# Reshaping a minibinder against a PemK-like, MazF-like toxin

The starting design was a 69-residue minibinder with three helices and a strand near its C-terminus. It sat against a PemK-like, MazF-like toxin from a type II toxin-antitoxin system of Paracoccaceae.

Target sequence: MRDAAAVPAGTQVPAVGSVHGFRFSFGEQNIRYPHPGIVVMSRVGQKDGKTRCGVIALAITHSTQKTNWDNKDVLRIPVQELERMGLDTAEQWVCLFEQAVAYFPEDTKWIASAGSAHLGQASESFTSLVLEAWNDFRRSR

Starting binder: MIYIDEDEAEILDEIFELVEEYEKKGLSPEEMKEILRKKYSYSQEAPLFFFALLFSNGFGGPMYIRFKR

The binder's third helix lay across the toxin's strands, with its Phe51 among the target's Met41, Arg43, Gly54, Val55, Ile56 and Val101. The following loop hydrogen-bonded to the target's Lys47, and the binder's strand paired with the target's backbone from Phe97 to Val101. The first helix reached the target's Arg43 and Arg138.

All structures and outcomes here are model predictions, plausible but untested by experiment. Each round made substitutions in the reference, the best binder up to that point, and was compared with it.

## Round 1: Leu54 to Met, Ser56 to Ala

Changing leucine 54 to methionine and serine 56 to alanine was predicted to weaken binding. Leu54, in the third helix, had rested on the target's Val101, Ala102 and Tyr103, while Ser56, in the next loop, made a backbone hydrogen bond with the target's Lys47. The variant could not be placed reliably, so contacts offered no explanation.

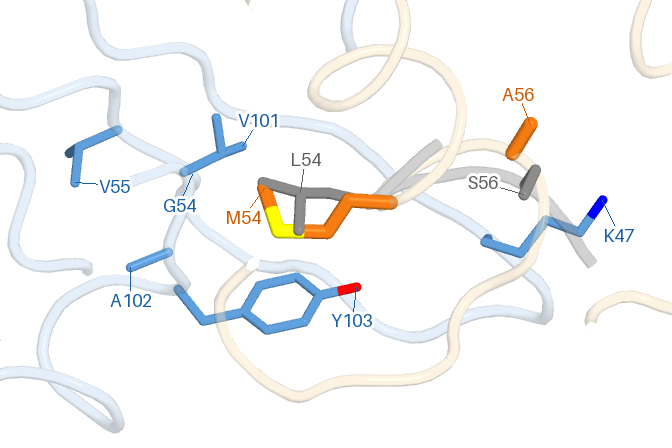
Leu54 to Met and Ser56 to Ala near the target's Lys47, Val101 and Tyr103, with old side chains gray, new ones orange and target residues blue. Only one of the repeated predictions is pictured each time, with dashes for its possible hydrogen bonds; the text goes by what most predictions agree on, which may be fewer bonds.

## Round 2: Asp13 to Trp, Leu54 to Val

With aspartate 13 to tryptophan and leucine 54 to valine, the design was expected to be a much weaker binder. Asp13, in the first helix, had only grazed the target's Arg43. Tryptophan added bulk there, while valine shortened the side chain facing the target's Val101. Either might have hurt, and no dependable binding arrangement emerged.

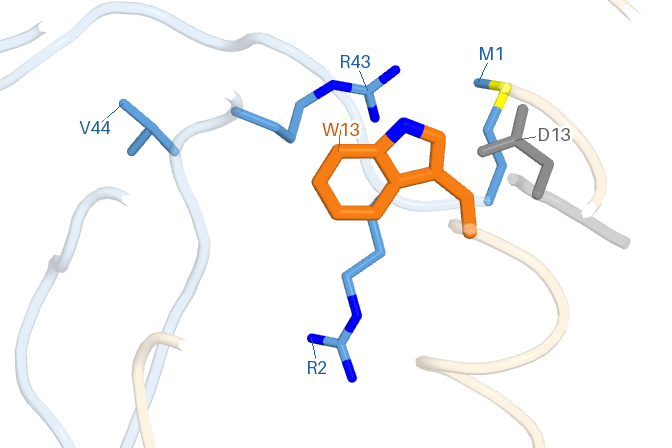
Asp13 to Trp near the target's Arg43 and Val44, with the variant laid onto the earlier design's pose.

## Round 3: Leu54 to Met

Leucine 54 to methionine alone left predicted binding essentially unchanged, and was not kept. Flexible and similarly hydrophobic, methionine preserved the packing on the target's Val101, Ala102 and Tyr103. The binder shifted, and its Glu8 exchanged a salt bridge with the target's Arg138 for one with Arg43. In this background, then, round 1's loss appeared to require Ala56.

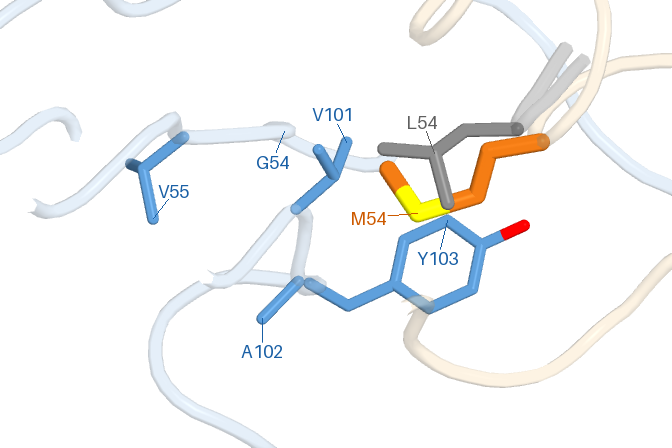
Leu54 to Met beside the target's Val101, Ala102 and Tyr103.

## Round 4: Met63 to Ile, Tyr64 to Asn, Ile65 to Val

Methionine 63 to isoleucine, tyrosine 64 to asparagine and isoleucine 65 to valine together came out about level in the prediction, so the reference stayed. In the binder's strand, positions 63 and 65 kept their backbone pairing with the target's Val101 and Gln99, though Ile63 lost methionine's packing on Val101. Tyr64 had lain against the target's Arg23, Phe24 and Ala100; asparagine instead hydrogen-bonded to Arg23's backbone and touched Phe24 and Ser25. The intact pairing may explain the tolerance.

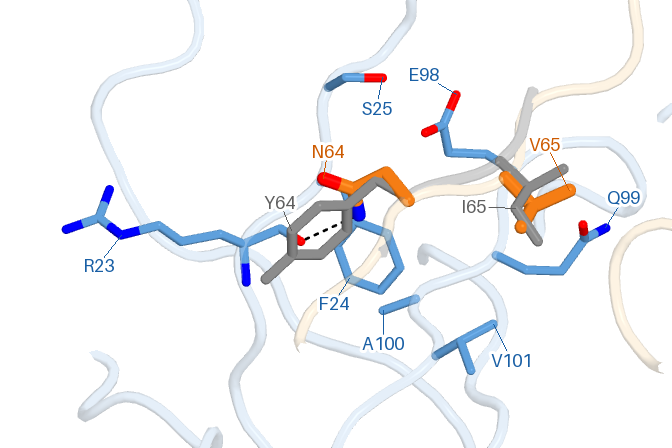
Tyr64 to Asn and Ile65 to Val near the target's Arg23, Phe24, Ser25 and Gln99.

## Round 5: Leu12 to Ile, Leu54 to Trp, Arg69 to Ile

Predicted binding was reduced by leucine 12 to isoleucine, leucine 54 to tryptophan and arginine 69 to isoleucine. Leu12, in the first helix, had leaned on the target's Arg43. The terminal Arg69 had formed a salt bridge with the target's Asp73, which isoleucine cannot do, and tryptophan may have crowded the target's Val101 and Tyr103. The variant's placement was too uncertain to assign blame.

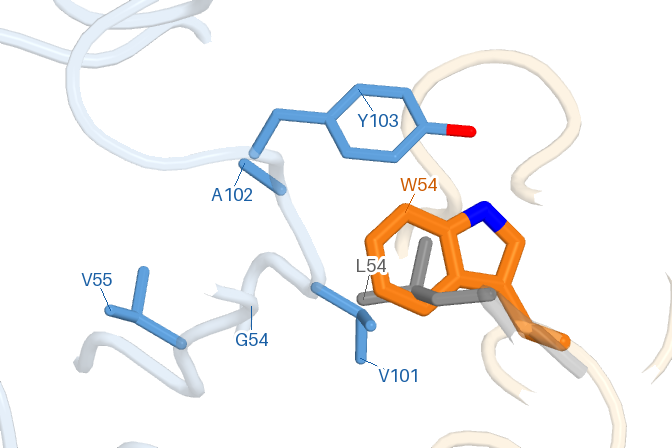
Leu54 to Trp beside the target's Val101, Ala102 and Tyr103.

## Round 6: Glu8 to Thr

Glutamate 8 to threonine was predicted to strengthen binding, and became the reference. This first-helix position traded its salt bridge with the target's Arg138 for a hydrogen bond and packing against the same residue. The binder's Asp5 gained a hydrogen bond to the target's Asn135, and its Leu12 reached the target's Met41. A shorter polar side chain perhaps let the helix settle more snugly.

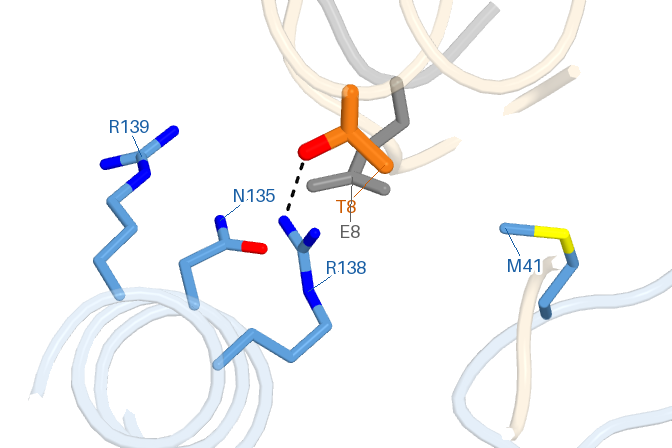
Glu8 to Thr near the target's Met41, Asn135, Arg138 and Arg139.

## Round 7: Thr8 to Tyr

Threonine 8 to tyrosine came out behind in the prediction. The ring packed against the target's Met41 and Trp134, and the residue hydrogen-bonded to Asn135, but threonine's hold on Arg138 was gone. So were the contacts that the binder's Asp5 and Leu12 had just gained. The larger residue seemed to make its contacts at its neighbours' expense.

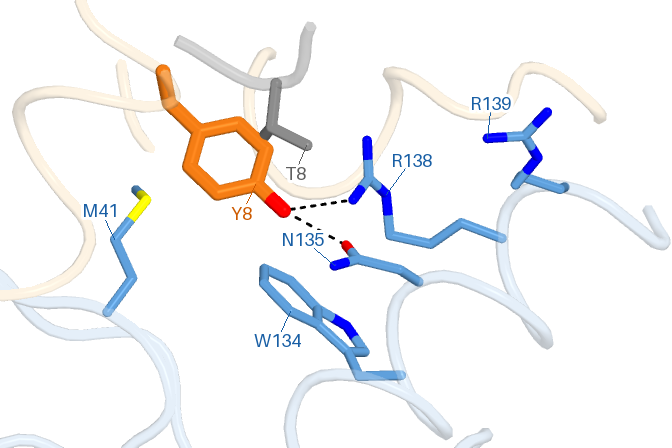
Thr8 to Tyr among the target's Met41, Trp134, Asn135 and Arg138.

## Round 8: Leu54 to Met, Ser56 to Ala, Met63 to Ile

Combining leucine 54 to methionine, serine 56 to alanine and methionine 63 to isoleucine was expected to help, and all were carried forward. Met54 retained leucine's contacts and added a backbone hydrogen bond with the target's Lys47. Ala56 kept its own bond to Lys47, and Ile63 stayed paired with the target's Val101. The first two substitutions had hurt the prediction in round 1, so their effect apparently depended on having Thr8, Ile63 or both.

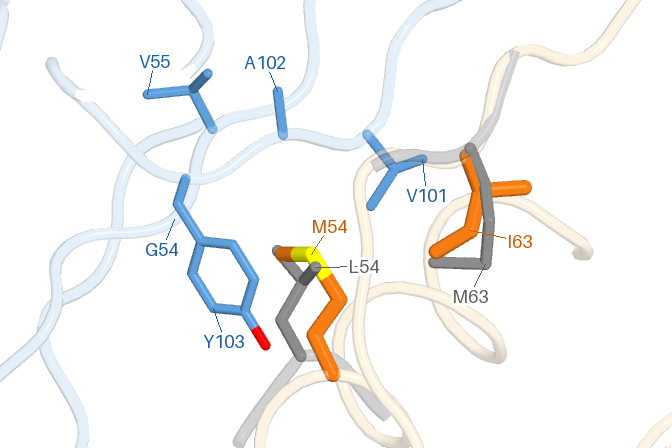
Leu54 to Met and Met63 to Ile near the target's Val101, Ala102 and Tyr103.

## Round 9: Thr8 to Glu, Lys68 to Ser

Threonine 8 to glutamate with lysine 68 to serine sharply reduced predicted binding. In this reference, Thr8 rested on the target's Trp134, while Lys68, in the binder's tail, just brushed the target's Trp69. The model found no convincing placement. Restoring glutamate undid a favorable change, but a contribution from Ser68 could not be excluded.

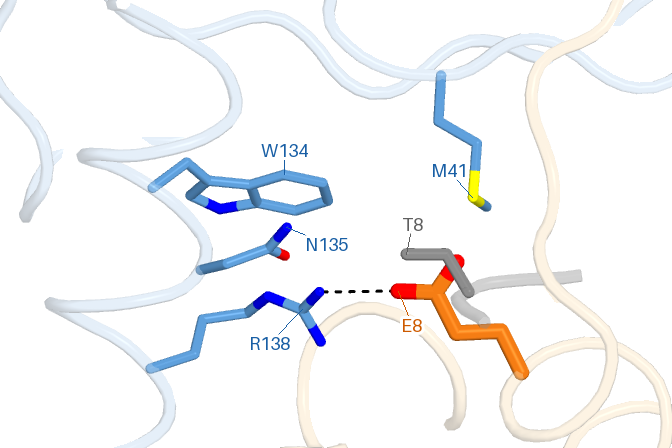
Thr8 to Glu near the target's Met41, Trp134, Asn135 and Arg138.

## Round 10: Tyr3 to Gly, Arg37 to Glu

Tyrosine 3 to glycine and arginine 37 to glutamate gave what was expected to be a stronger binder, and the new reference. Tyr3, in the opening loop, had lain on the target's Val13, Pro14 and Ala15 and paired with Ser42's backbone; glycine only skimmed Leu131. The binder's Ile2 now met the target's Glu124 and Thr127, and its Asp5 formed a salt bridge with the target's Arg139. Glycine may have freed the loop to move. Position 37, in the second helix, had no lasting target contact either way, but the charge reversal could also have mattered.

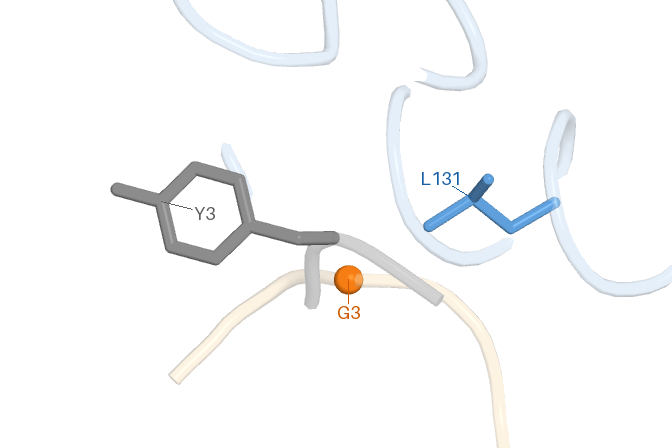
Tyr3 to Gly near the target's Leu131, with the old binder laid onto the new pose.

## Round 11: Phe51 to Lys

Phenylalanine 51 to lysine was predicted to weaken binding greatly. From the third helix, the ring had covered a largely hydrophobic patch including the target's Met41, Val55, Ile56 and Val101. The variant had no trustworthy placement, plausibly because burying a charge there, close to the target's Arg43, would be costly.

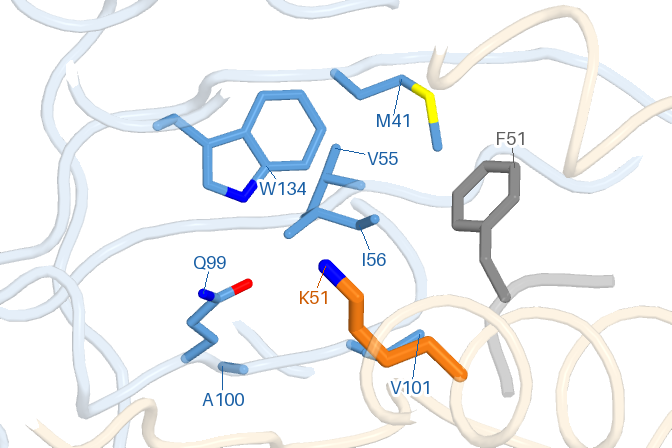
Phe51 to Lys near the target's Met41, Ile56 and Val101, with the variant laid onto the earlier design's pose.

## Round 12: Phe50 to Arg

Phenylalanine 50 to arginine fell far behind in the prediction. This third-helix residue had packed only on the target's Val101, yet the model could no longer dock the binder with confidence. A charged side chain may suit that nonpolar spot poorly, or the ring may have supported the binder's own fold.

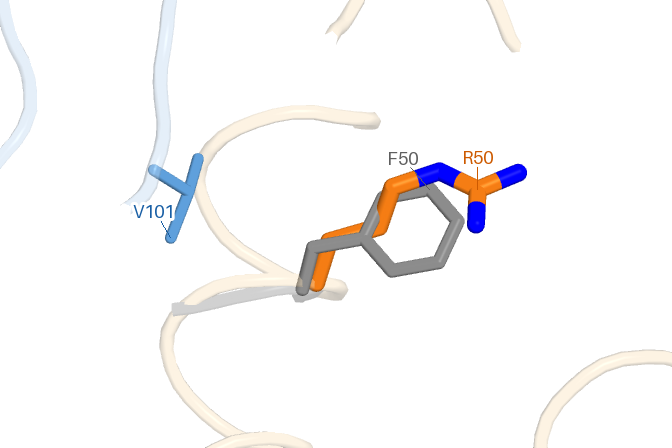
Phe50 to Arg beside the target's Val101.

## Round 13: Arg66 to Ile

Arginine 66 to isoleucine was expected to hurt badly. From the binder's strand, arginine had stretched along the target's Phe26 and Gly27 and formed a salt bridge with Glu98. Isoleucine suits strands but has neither that reach nor that charge, a likely reason why no reliable complex emerged.

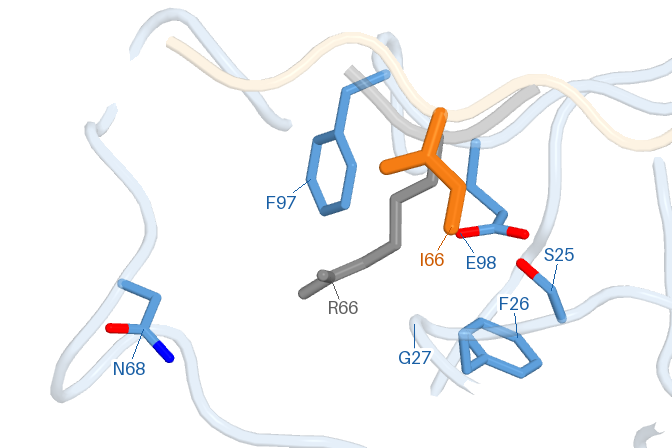
Arg66 to Ile near the target's Phe26, Gly27 and Glu98.

## Round 14: Phe51 to Val, Met54 to Phe

After phenylalanine 51 to valine and methionine 54 to phenylalanine, predicted binding was greatly reduced. The binder's position became uncertain. Valine may have underfilled the patch around the target's Met41 and Ile56, while a rigid ring may have fitted poorly where methionine had met the target's Ala102 and Tyr103. The two effects could not be separated.

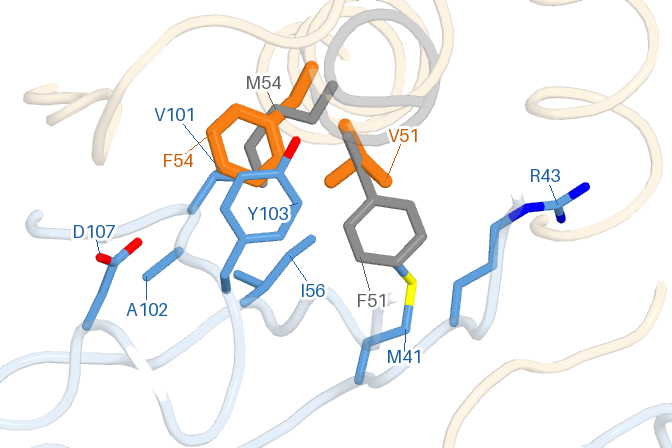
Phe51 to Val and Met54 to Phe near the target's Met41, Ile56, Val101 and Tyr103.

## Round 15: Phe67 to Ala

Phenylalanine 67 to alanine came out ahead in the prediction and became the reference. Just past the binder's strand, alanine kept the backbone bond to the target's Phe97 and the packing on Phe97 and Phe137, giving up Gln99. The binder's Pro47 now reached the target's Trp134, and its Thr8 hydrogen-bonded to the target's Arg139, though some packing on Arg138 was lost. Removing the ring perhaps let the surrounding surfaces fit better.

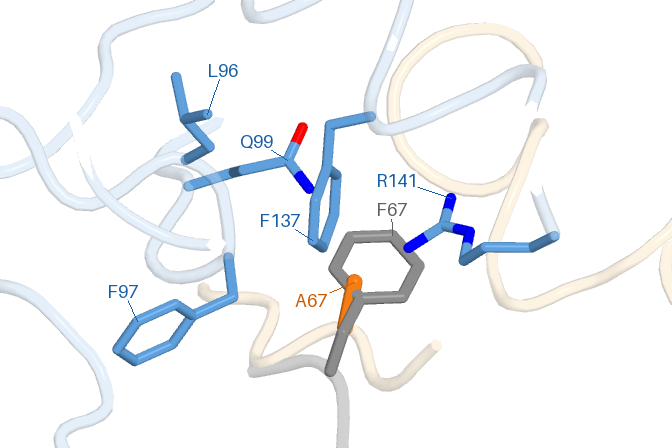
Phe67 to Ala near the target's Phe97, Gln99 and Phe137.

## Round 16: Gly58 to Asp, Lys68 to Ser

Glycine 58 to aspartate with lysine 68 to serine made for a much weaker predicted binder. Position 58, in the loop after the third helix, went from grazing the target's Lys47 to a salt bridge with Arg52. Ser68 preserved a backbone bond with the target's Arg141. However, the binder's Met54 and Phe59 lost their backbone bonds with Lys47, and its Thr8 lost the bond to Arg139. The loop may need glycine's flexibility, although neither substitution was tested alone.

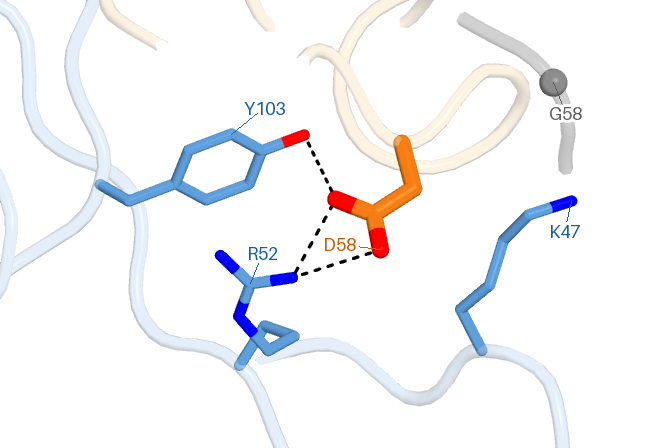
Gly58 to Asp near the target's Lys47, Arg52 and Tyr103, with the old binder laid onto the new pose.

## Round 17: Leu48 to Phe, Arg66 to Tyr

Leucine 48 to phenylalanine and arginine 66 to tyrosine were predicted to weaken binding severely. Leu48, in the third helix, had made only glancing contact with the target's Ile56 and Arg138. No credible placement was found. As in round 13, losing the charge that paired with the target's Glu98 was a plausible cause, though Phe48's bulk might have contributed.

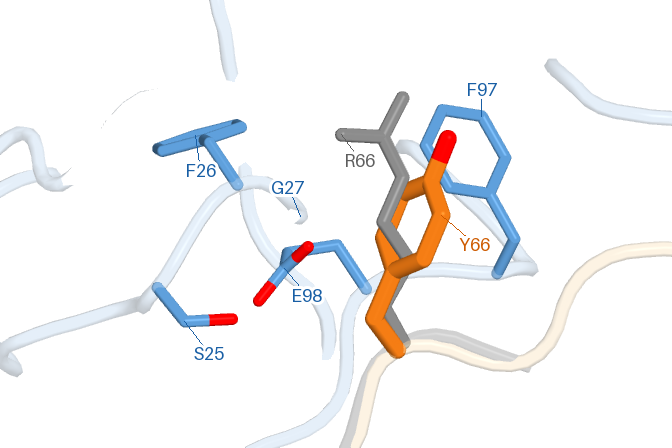
Arg66 to Tyr near the target's Phe26, Phe97 and Glu98.

## Round 18: Glu23 to Ile, Gly58 to Asp, Tyr64 to Asn

The prediction put glutamate 23 to isoleucine, glycine 58 to aspartate and tyrosine 64 to asparagine far behind. Glu23, in the first helix, had no persistent target contact, whereas Tyr64 had covered the target's Arg23, Phe24, Ser25 and Ala100. The variant could not be positioned with certainty. Asn64 had been tolerated in round 4, so suspicion fell on Asp58, shared with round 16, without proof.

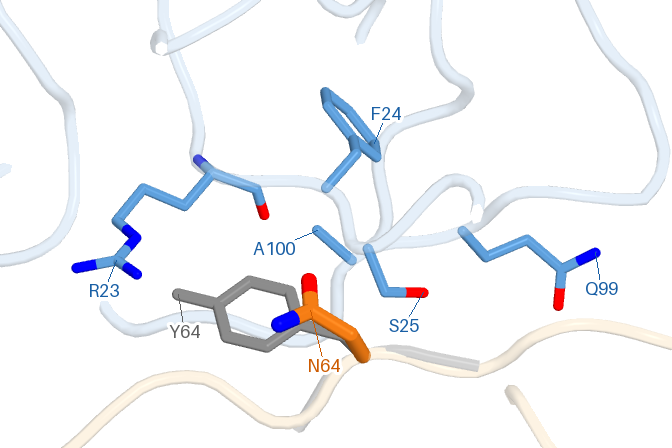
Tyr64 to Asn near the target's Arg23, Phe24, Ser25 and Ala100.

## Round 19: Phe50 to Glu

Phenylalanine 50 to glutamate was expected to hurt. In this reference, both side chains only brushed the target's Val101, so direct contact explained little. The binder's Met54 lost its backbone bond with the target's Lys47, and its Tyr64 slipped off the target's Ser25. With round 12, this suggested that position 50 helps hold its surroundings in shape and tolerates either charge poorly.

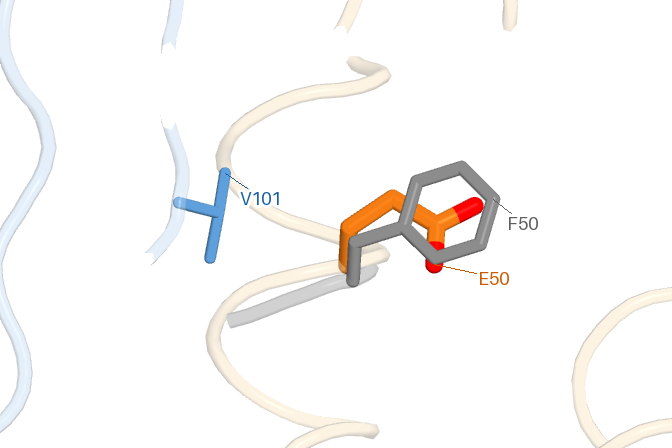
Phe50 to Glu beside the target's Val101.

## What this target wants from a binder

The best design came from round 15 and was expected to be a far stronger binder than the start, with a confidently modelled interface. It carried Gly3, Thr8, Glu37, Met54, Ala56, Ile63 and Ala67.

Final binder: MIGIDEDTAEILDEIFELVEEYEKKGLSPEEMKEILEKKYSYSQEAPLFFFALMFANGFGGPIYIRAKR

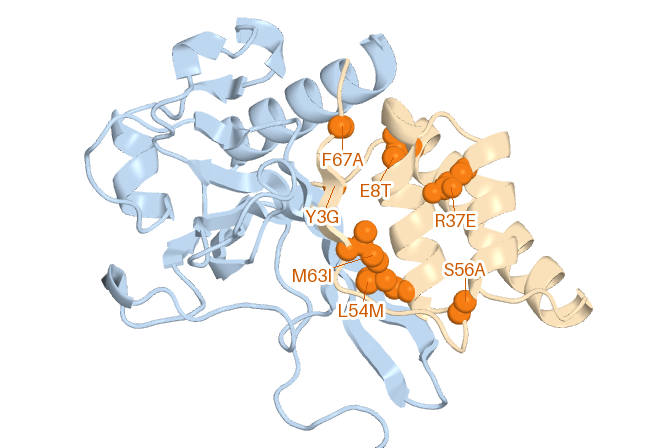
The whole final complex, with the target pale blue, the binder pale orange and side chains that differ from the start as orange spheres.

The predictions favor a hydrophobic third helix, with Phe51 on the target's Met41, Ile56 and Val101, Phe50 beside it, and methionine or leucine at 54 against the target's Tyr103. They also favor a loop whose backbone holds the target's Lys47, followed by a strand paired along the target's Phe97 to Val101, with Arg66 reaching the target's Glu98.

Smaller residues did well at the edges: threonine at 8 near the target's Arg138 and Arg139, alanine at 67 against its Phe97 and Phe137, and glycine at 3, tested only alongside Glu37.

The predictions argue against charge at binder positions 50 and 51, an uncharged replacement for Arg66, and tyrosine or glutamate at 8. Aspartate at 58, serine at 68, and valine or aromatic residues at 54 appeared only in unfavorable combinations, so they are suspect but individually untested.